# Substitutions in a minibinder against a YkgJ family protein

The target was a YkgJ family cysteine cluster protein from Bacteroidota. Its site comprised one face of a helix, a neighbouring region of strands and loop, and a loop near the C-terminus.

Target sequence: MKINSKQKDNYNKLREEIDSISAKLENEHKKHLSCKSGCDLCCMDYSIFPIEFFSILGELKKENFQPDTLEKNKSKNECIFLKDHRCSIYPFRPIICRTHGLPLLYANNEGEWELSACELNFTKFNFEEFTVDNTFPQDKFNSKLYLLNKEFITQLNNNSFSEFDLIPIKDLIKQL

Starting minibinder, 64 residues: MKKYTRKEIFEILKEYLEEDYGIKPGPTFLVNYLIEEMGADDKEFDSPEEVIEIAKKELEKLKQ

Predicted structure:
Amino acid sequence: MKINSKQKDNYNKLREEIDSISAKLENEHKKHLSCKSGCDLCCMDYSIFPIEFFSILGELKKENFQPDTLEKNKSKNECIFLKDHRCSIYPFRPIICRTHGLPLLYANNEGEWELSACELNFTKFNFEEFTVDNTFPQDKFNSKLYLLNKEFITQLNNNSFSEFDLIPIKDLIKQL
Amino acid sequence: MKKYTRKEIFEILKEYLEEDYGIKPGPTFLVNYLIEEMGADDKEFDSPEEVIEIAKKELEKLKQ
Repeated sequence: MKINSKQKDNYNKLREEIDSISAKLENEHKKHLSCKSGCDLCCMDYSIFPIEFFSILGELKKENFQPDTLEKNKSKNECIFLKDHRCSIYPFRPIICRTHGLPLLYANNEGEWELSACELNFTKFNFEEFTVDNTFPQDKFNSKLYLLNKEFITQLNNNSFSEFDLIPIKDLIKQL
Repeated sequence: MKKYTRKEIFEILKEYLEEDYGIKPGPTFLVNYLIEEMGADDKEFDSPEEVIEIAKKELEKLKQ
């Protein structure tokens, strides 16, 4: 399965928009973030939409990524690309990995606002000061990613995926 | 004009996305995104059809 250049461009624009917002929020909340090089508490074996999976797969093939350099004997829920407390595919991280540590604002199934943040962060911050303007707008970017993925799987024209299917990140090494 | 509750707007948009827009059940984040971008908590609407027409405009912005 292969992502076309327009789909790849649209996915890249989404990642760039997220990185821009994440950089702004990281700077704004700098004193309340404990995240630094070597922190790996959020590096778990996530599953991602097919559009992300095949985009990252293409990037890894282009870079001639060598899966035999990865650490062996990882725990079940640990990200396969975590090596020496660092991400081996950092430039090509899926979107879920680009907002780690930030205060994520989203609505639950009942329409109530929820805030998610790493337990090491914001330990002395007054949570009542979180607003839509100083949090990551999770629902907006989940919606953009969902729509990009739906377009991608529709254009595959082979019924390999439904619109809600996710692929484990670890499956990338099976296709390299 | 009527003041719809957040729950009523949620159901109107969910039904639209599932039946008319062609999205399978479960896109709660898309419904919640639309509610926020429309300012639905602070507005009155003439009808469910108006809610849907405004939501269509917001969806077109997302595709750009």

All structures and outcomes were computed from models of the complex, and none was measured.

In the starting model, binder helix 2 set Phe29 and Tyr33 against the target helix, and Asn32 and Glu36 against the strands. The preceding binder loop contributed contacts from Gly22, Ile23, Lys24 and Pro27, while Arg6 reached in from helix 1 and Leu62 from helix 3. Each variant was built on and compared with the best design so far, called the parent.

## The binder loop and the start of helix 2

Carrying Ile23 to Met, the binder was predicted to attach about as firmly as the parent, which was retained. Ile23 had rested against target Tyr146 and Lys150. Methionine kept only the tyrosine contact, and the backbone hydrogen bond from binder Gly22 to target Lys150 disappeared, suggesting that these lysine contacts added little.

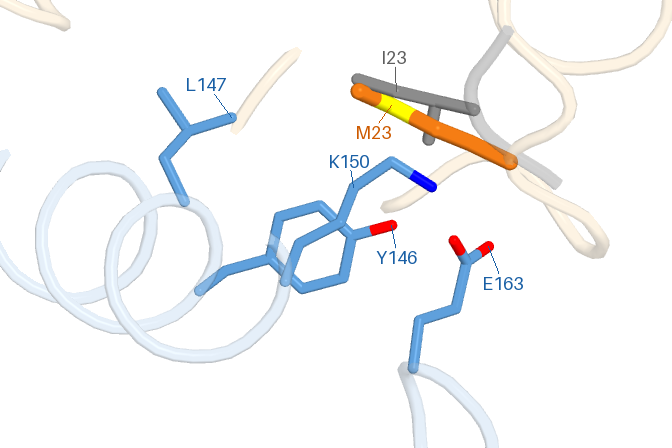
Binder Ile23 to Met, with the old side chain in gray, the new one in orange, and target Tyr146, Leu147, Lys150 and Glu163 in blue. Each close-up shows one of several predicted models, with close polar atoms joined by dashes; some don't hold up in repeat predictions, and the text doesn't count them.

Next to the parent, the Phe29 to Val variant was predicted to bind worse. Phe29 had lain against Asp139, Asn142, Ser143 and Tyr146 of the target helix, with its backbone hydrogen-bonded to Ser143. Valine is probably too short to span those helical turns, although the variant gave no reliable pose in which to check this.

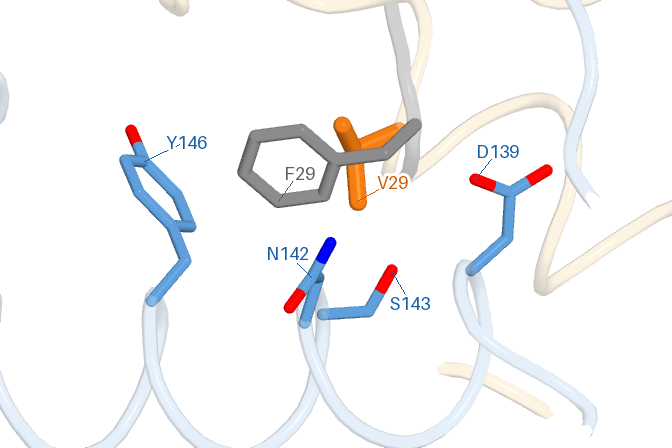
Binder Phe29 to Val, with target Asp139, Asn142, Ser143 and Tyr146.

With Gly26 to Ala, predicted binding went up sharply, and this variant became the parent. Neither residue at this loop position made steady contact with the target. Hydrogen bonds were actually lost, from binder Arg6 to the backbone of target Gly111 and from the backbone of binder Lys24 to target Glu163, so these contact changes did not explain the gain. Alanine allows fewer backbone conformations than glycine and may have steadied the loop.

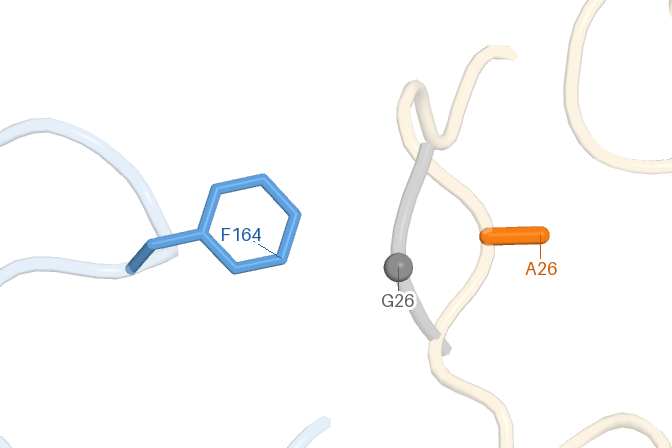
Binder Gly26 to Ala, with target Phe164.

## Contacts around the target strands and helix

The Arg6 to Asn mutant showed diminished binding in the prediction. From binder helix 1, arginine had still touched target Gly111, whereas asparagine made no lasting contact. The shorter side chain probably could not bridge the gap.

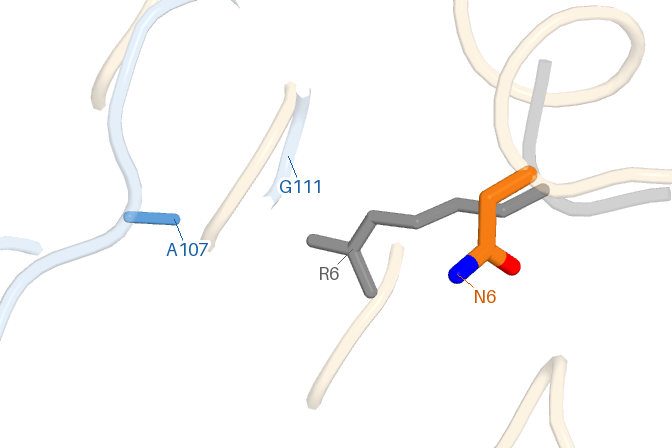
Binder Arg6 to Asn, with target Ala107 and Gly111.

Phe29 to Ala, applied to the parent, yielded a far looser predicted binder. Alanine kept the contact with target Asp139 and the backbone hydrogen bond to Ser143, but gave up the packing against Asn142, Ser143 and Tyr146. Binder Leu30 gained packing and a backbone hydrogen bond with target Ser143, which apparently could not replace the surface covered by the ring.

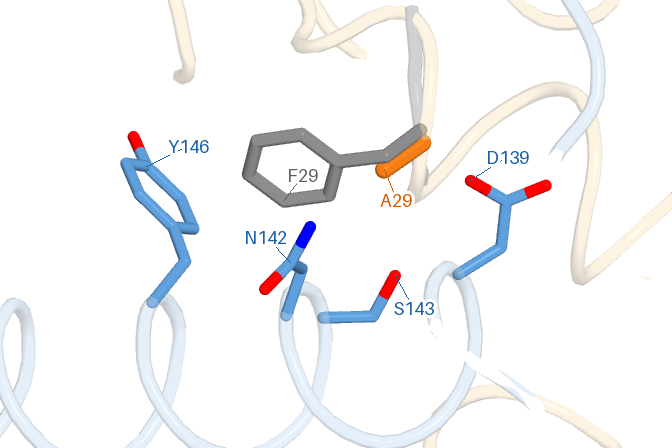
Binder Phe29 to Ala, with target Asp139, Asn142, Ser143 and Tyr146.

Carrying Pro27 to Phe, the binder was expected to attach far less firmly. In the parent this loop proline sat against target Tyr146, and the variant could not be placed with confidence. The substitution may have removed useful backbone rigidity, added more bulk than the space allowed, or both.

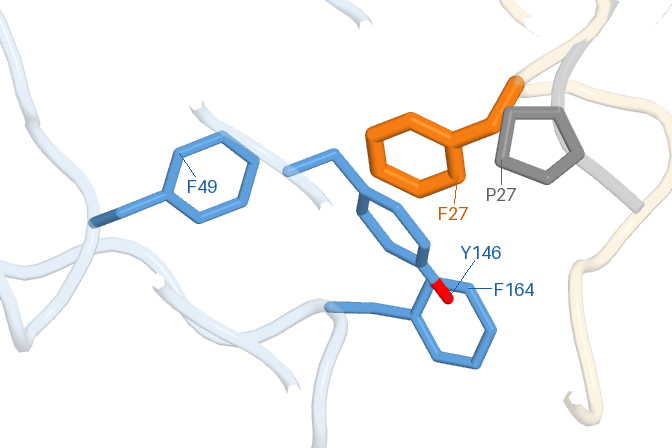
Binder Pro27 to Phe, with target Phe49, Tyr146 and Phe164.

Compared with the parent, the Phe29 to Gly variant bound far worse in the model. Glycine only grazed target Asp139 and Ser143, and binder Leu30 again packed against and hydrogen-bonded to Ser143. Binder Arg6 traded its packing on target Gly111 for a hydrogen bond, while binder Gly22 and Asn32 lost their hydrogen bonds to target Lys150 and Asn108, respectively. Removing the side chain seemed to disturb the interface well beyond its own patch.

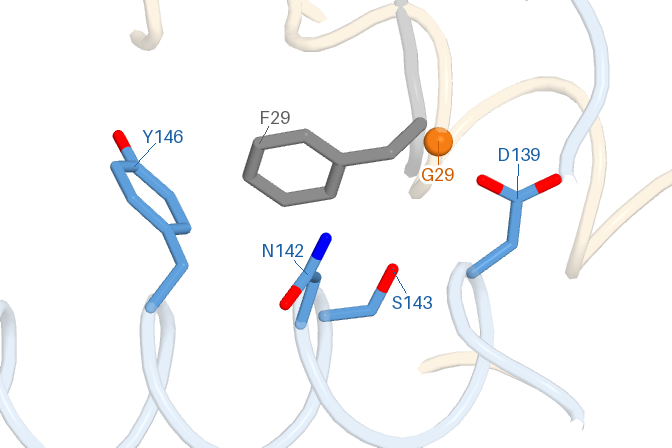
Binder Phe29 to Gly, with target Asp139, Asn142, Ser143 and Tyr146.

With Asn32 to Leu, computed binding went down steeply. Both residues packed against target Ala107 from helix 2, but only asparagine hydrogen-bonded to the backbone of target Asn108. Leucine is of roughly similar size and has no polar side-chain group, so the loss pointed to a need for a hydrogen-bonding partner beside this strand.

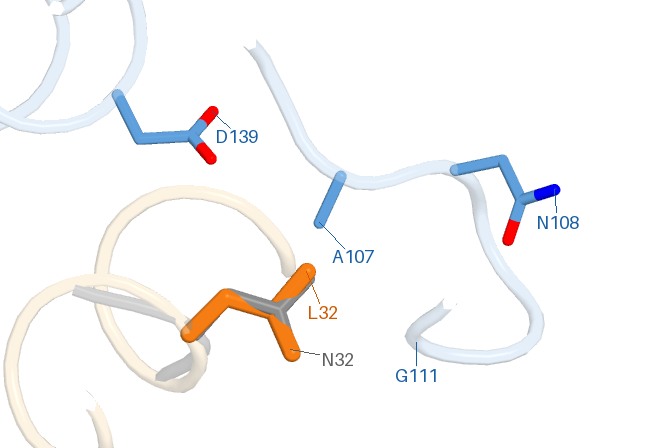
Binder Asn32 to Leu, with target Ala107, Asn108, Gly111 and Asp139.

In the Phe29 to Asn mutant, predicted binding was greatly diminished. Asparagine formed a hydrogen bond to target Asp139, touched Asp139 and Asn142, and kept the backbone bond to Ser143, but it no longer packed against Ser143 or Tyr146. Binder Leu30 picked up the same Ser143 contacts as before, and binder Gly22 lost its bond to target Lys150. New hydrogen bonds appeared to be a poor exchange for aromatic packing here.

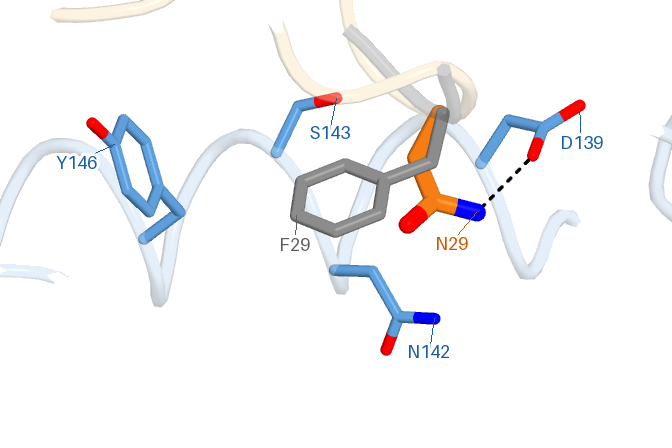
Binder Phe29 to Asn, with target Asp139, Asn142, Ser143 and Tyr146.

## An outlying binder loop and the face of the target helix

Asp42 to Gly yielded a binder predicted to be about equivalent to the parent, and it was not carried forward. Neither residue made steady contact with the target. This loop position seemed to tolerate both the loss of a charge and added flexibility.

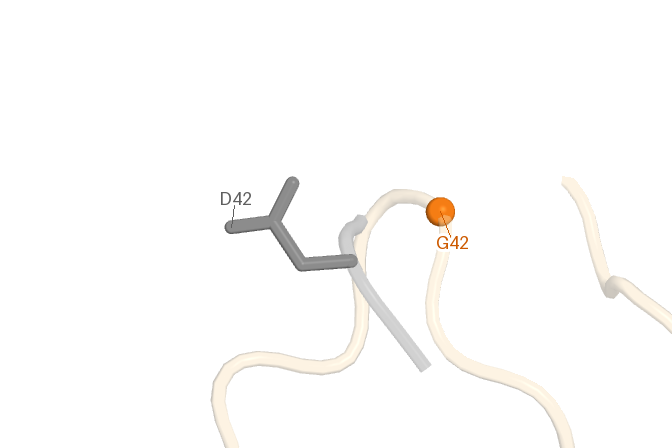
Binder Asp42 to Gly, with no target residue close enough to be drawn.

Carrying Phe29 to Arg, the binder was predicted to hold the target far less firmly. No dependable pose emerged, so there was no evidence of a salt bridge to nearby target Asp139. A flexible, charged side chain was presumably a poor match for the surface that the flat, nonpolar ring had covered.

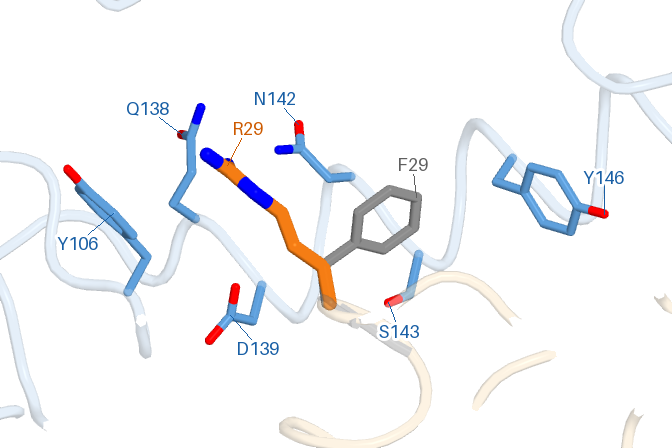
Binder Phe29 to Arg, with target Tyr106, Gln138, Asp139, Asn142, Ser143 and Tyr146.

Next to the parent, the Phe29 to Trp variant was modelled as binding far worse. Tryptophan covered the same target residues as phenylalanine, but the backbone hydrogen bond to Ser143 was gone, and binder Pro27 shifted from target Tyr146 to Phe164. The larger ring may have displaced the binder backbone, which would make size as important as aromatic character.

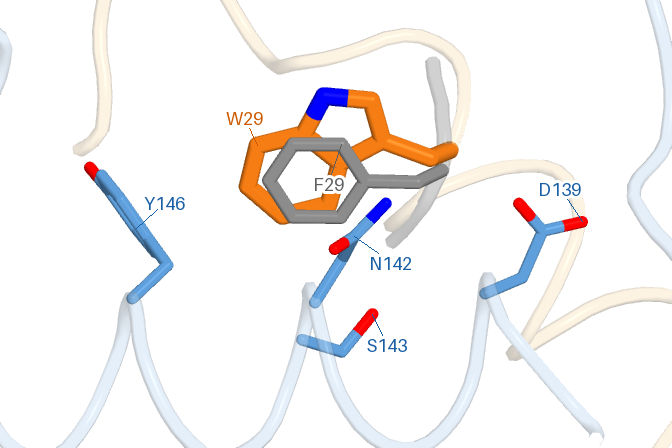
Binder Phe29 to Trp, with target Asp139, Asn142, Ser143 and Tyr146.

With Phe29 to Ile, predicted binding fell a long way. The pose was too uncertain for contacts to be read. Isoleucine, like valine, is hydrophobic but branches close to the backbone, and the two results suggested that hydrophobicity could not stand in for the shape and reach of the phenyl ring.

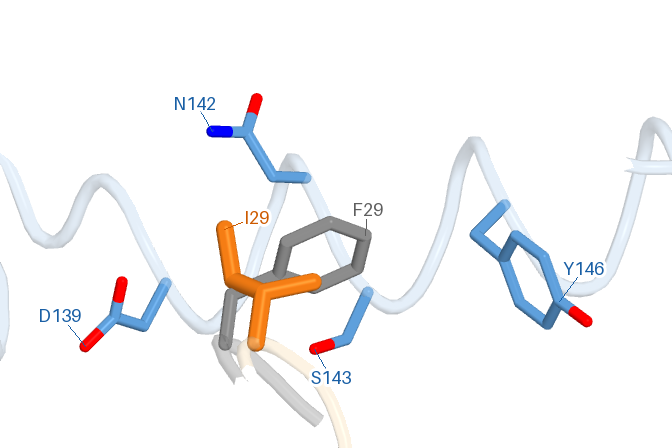
Binder Phe29 to Ile, with target Asp139, Asn142, Ser143 and Tyr146.

## The interface rim and the supporting helices

The Arg6 to Trp mutant had roughly preserved binding in the prediction, and the parent was retained. Tryptophan kept the contact with target Gly111 and extended it to Asn109 and Glu110, while binder Thr28 also met target Asn109. Taken with the asparagine variant, this suggested that a long or large side chain suited the position, but that wider coverage of this rim brought no clear benefit.

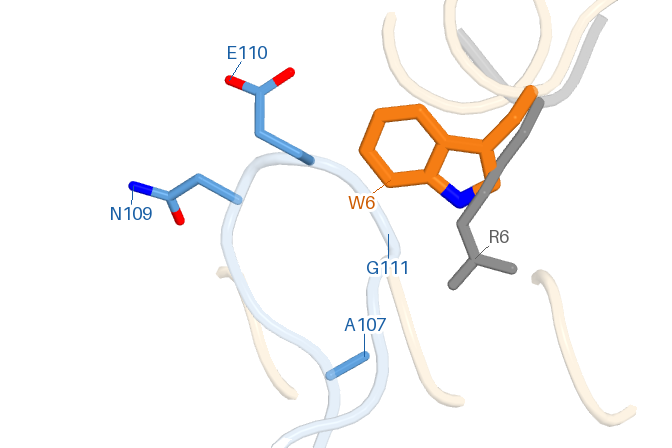
Binder Arg6 to Trp, with target Ala107, Asn109, Glu110 and Gly111.

Ile35 to Val, applied to the parent, yielded a tighter predicted binder and was carried forward alongside Ala26. Neither side chain at this helix 2 position steadily touched the target. Binder Arg6 lost its contact with target Gly111, and binder Gly22 its hydrogen bond to target Lys150, so the contacts did not account for the improvement. The slightly smaller side chain may have let helix 2 settle differently within the binder.

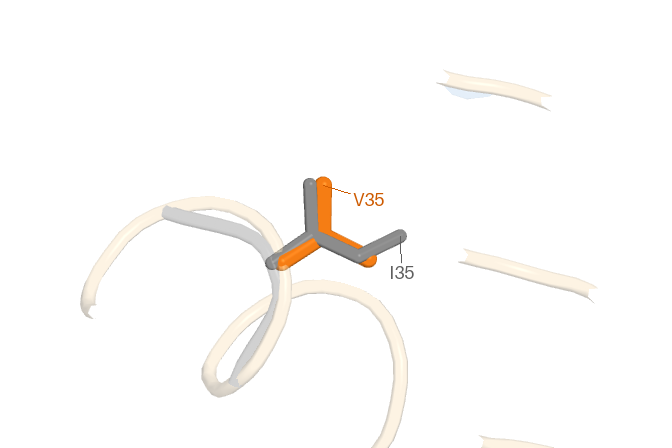
Binder Ile35 to Val, with no target residue close enough to be drawn.

Carrying Ile54 to Glu, the binder was expected to attach less firmly than its new parent. This helix 3 position had no steady target contact before or after, so the cause was probably indirect. A charge in place of a hydrophobic side chain could have unsettled the binder's own packing.

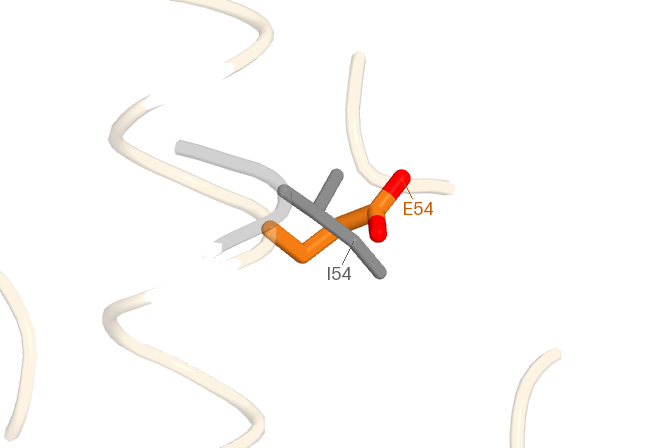
Binder Ile54 to Glu, with no target residue close enough to be drawn.

## The whole interface

The best design combined Gly26 to Ala with Ile35 to Val. It was predicted to bind far better than the starting design, and its interface was modelled with confidence.

Final sequence: MKKYTRKEIFEILKEYLEEDYGIKPAPTFLVNYLVEEMGADDKEFDSPEEVIEIAKKELEKLKQ

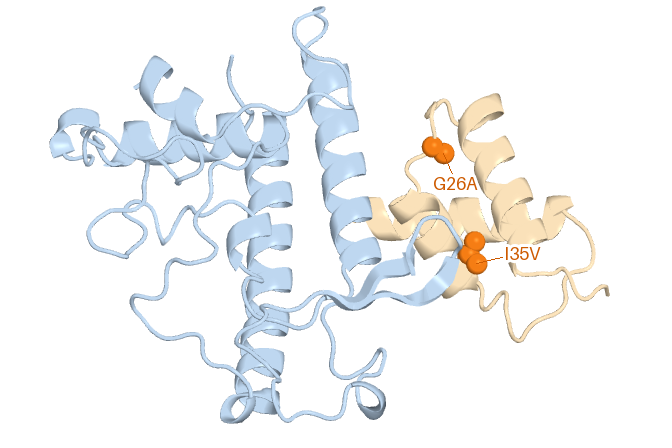
The final complex, with the target in pale blue, the binder in pale orange, and the substituted binder side chains Ala26 and Val35 as orange spheres.

The predictions favored phenylalanine at binder position 29, lying across target Asp139, Asn142, Ser143 and Tyr146 with its backbone hydrogen-bonded to Ser143. At position 32 they favored a side chain able to hydrogen-bond, with asparagine engaging the backbone of target Ala107 and Asn108 in the final model. In the binder loop they favored compact, conformationally restricted residues, namely Ala26 and, against target Tyr146, Pro27. They also preferred valine to isoleucine at position 35, so both gains came from residues without steady target contact.

Binder position 23 accepted either isoleucine or methionine. Position 6 accepted arginine or tryptophan better than asparagine, although its contact was absent from the final model. The interface also included binder Pro25 on target Phe164, Tyr33 on target Asp139 and Lys140, Glu36 on target Trp113, and Leu62 on target Lys144 and Leu147, but preferences at those positions were not tested.

The predictions argued against smaller, branched, polar, charged or larger replacements for binder Phe29, a bulky ring at position 27, a nonpolar side chain at position 32, and an acidic one at position 54.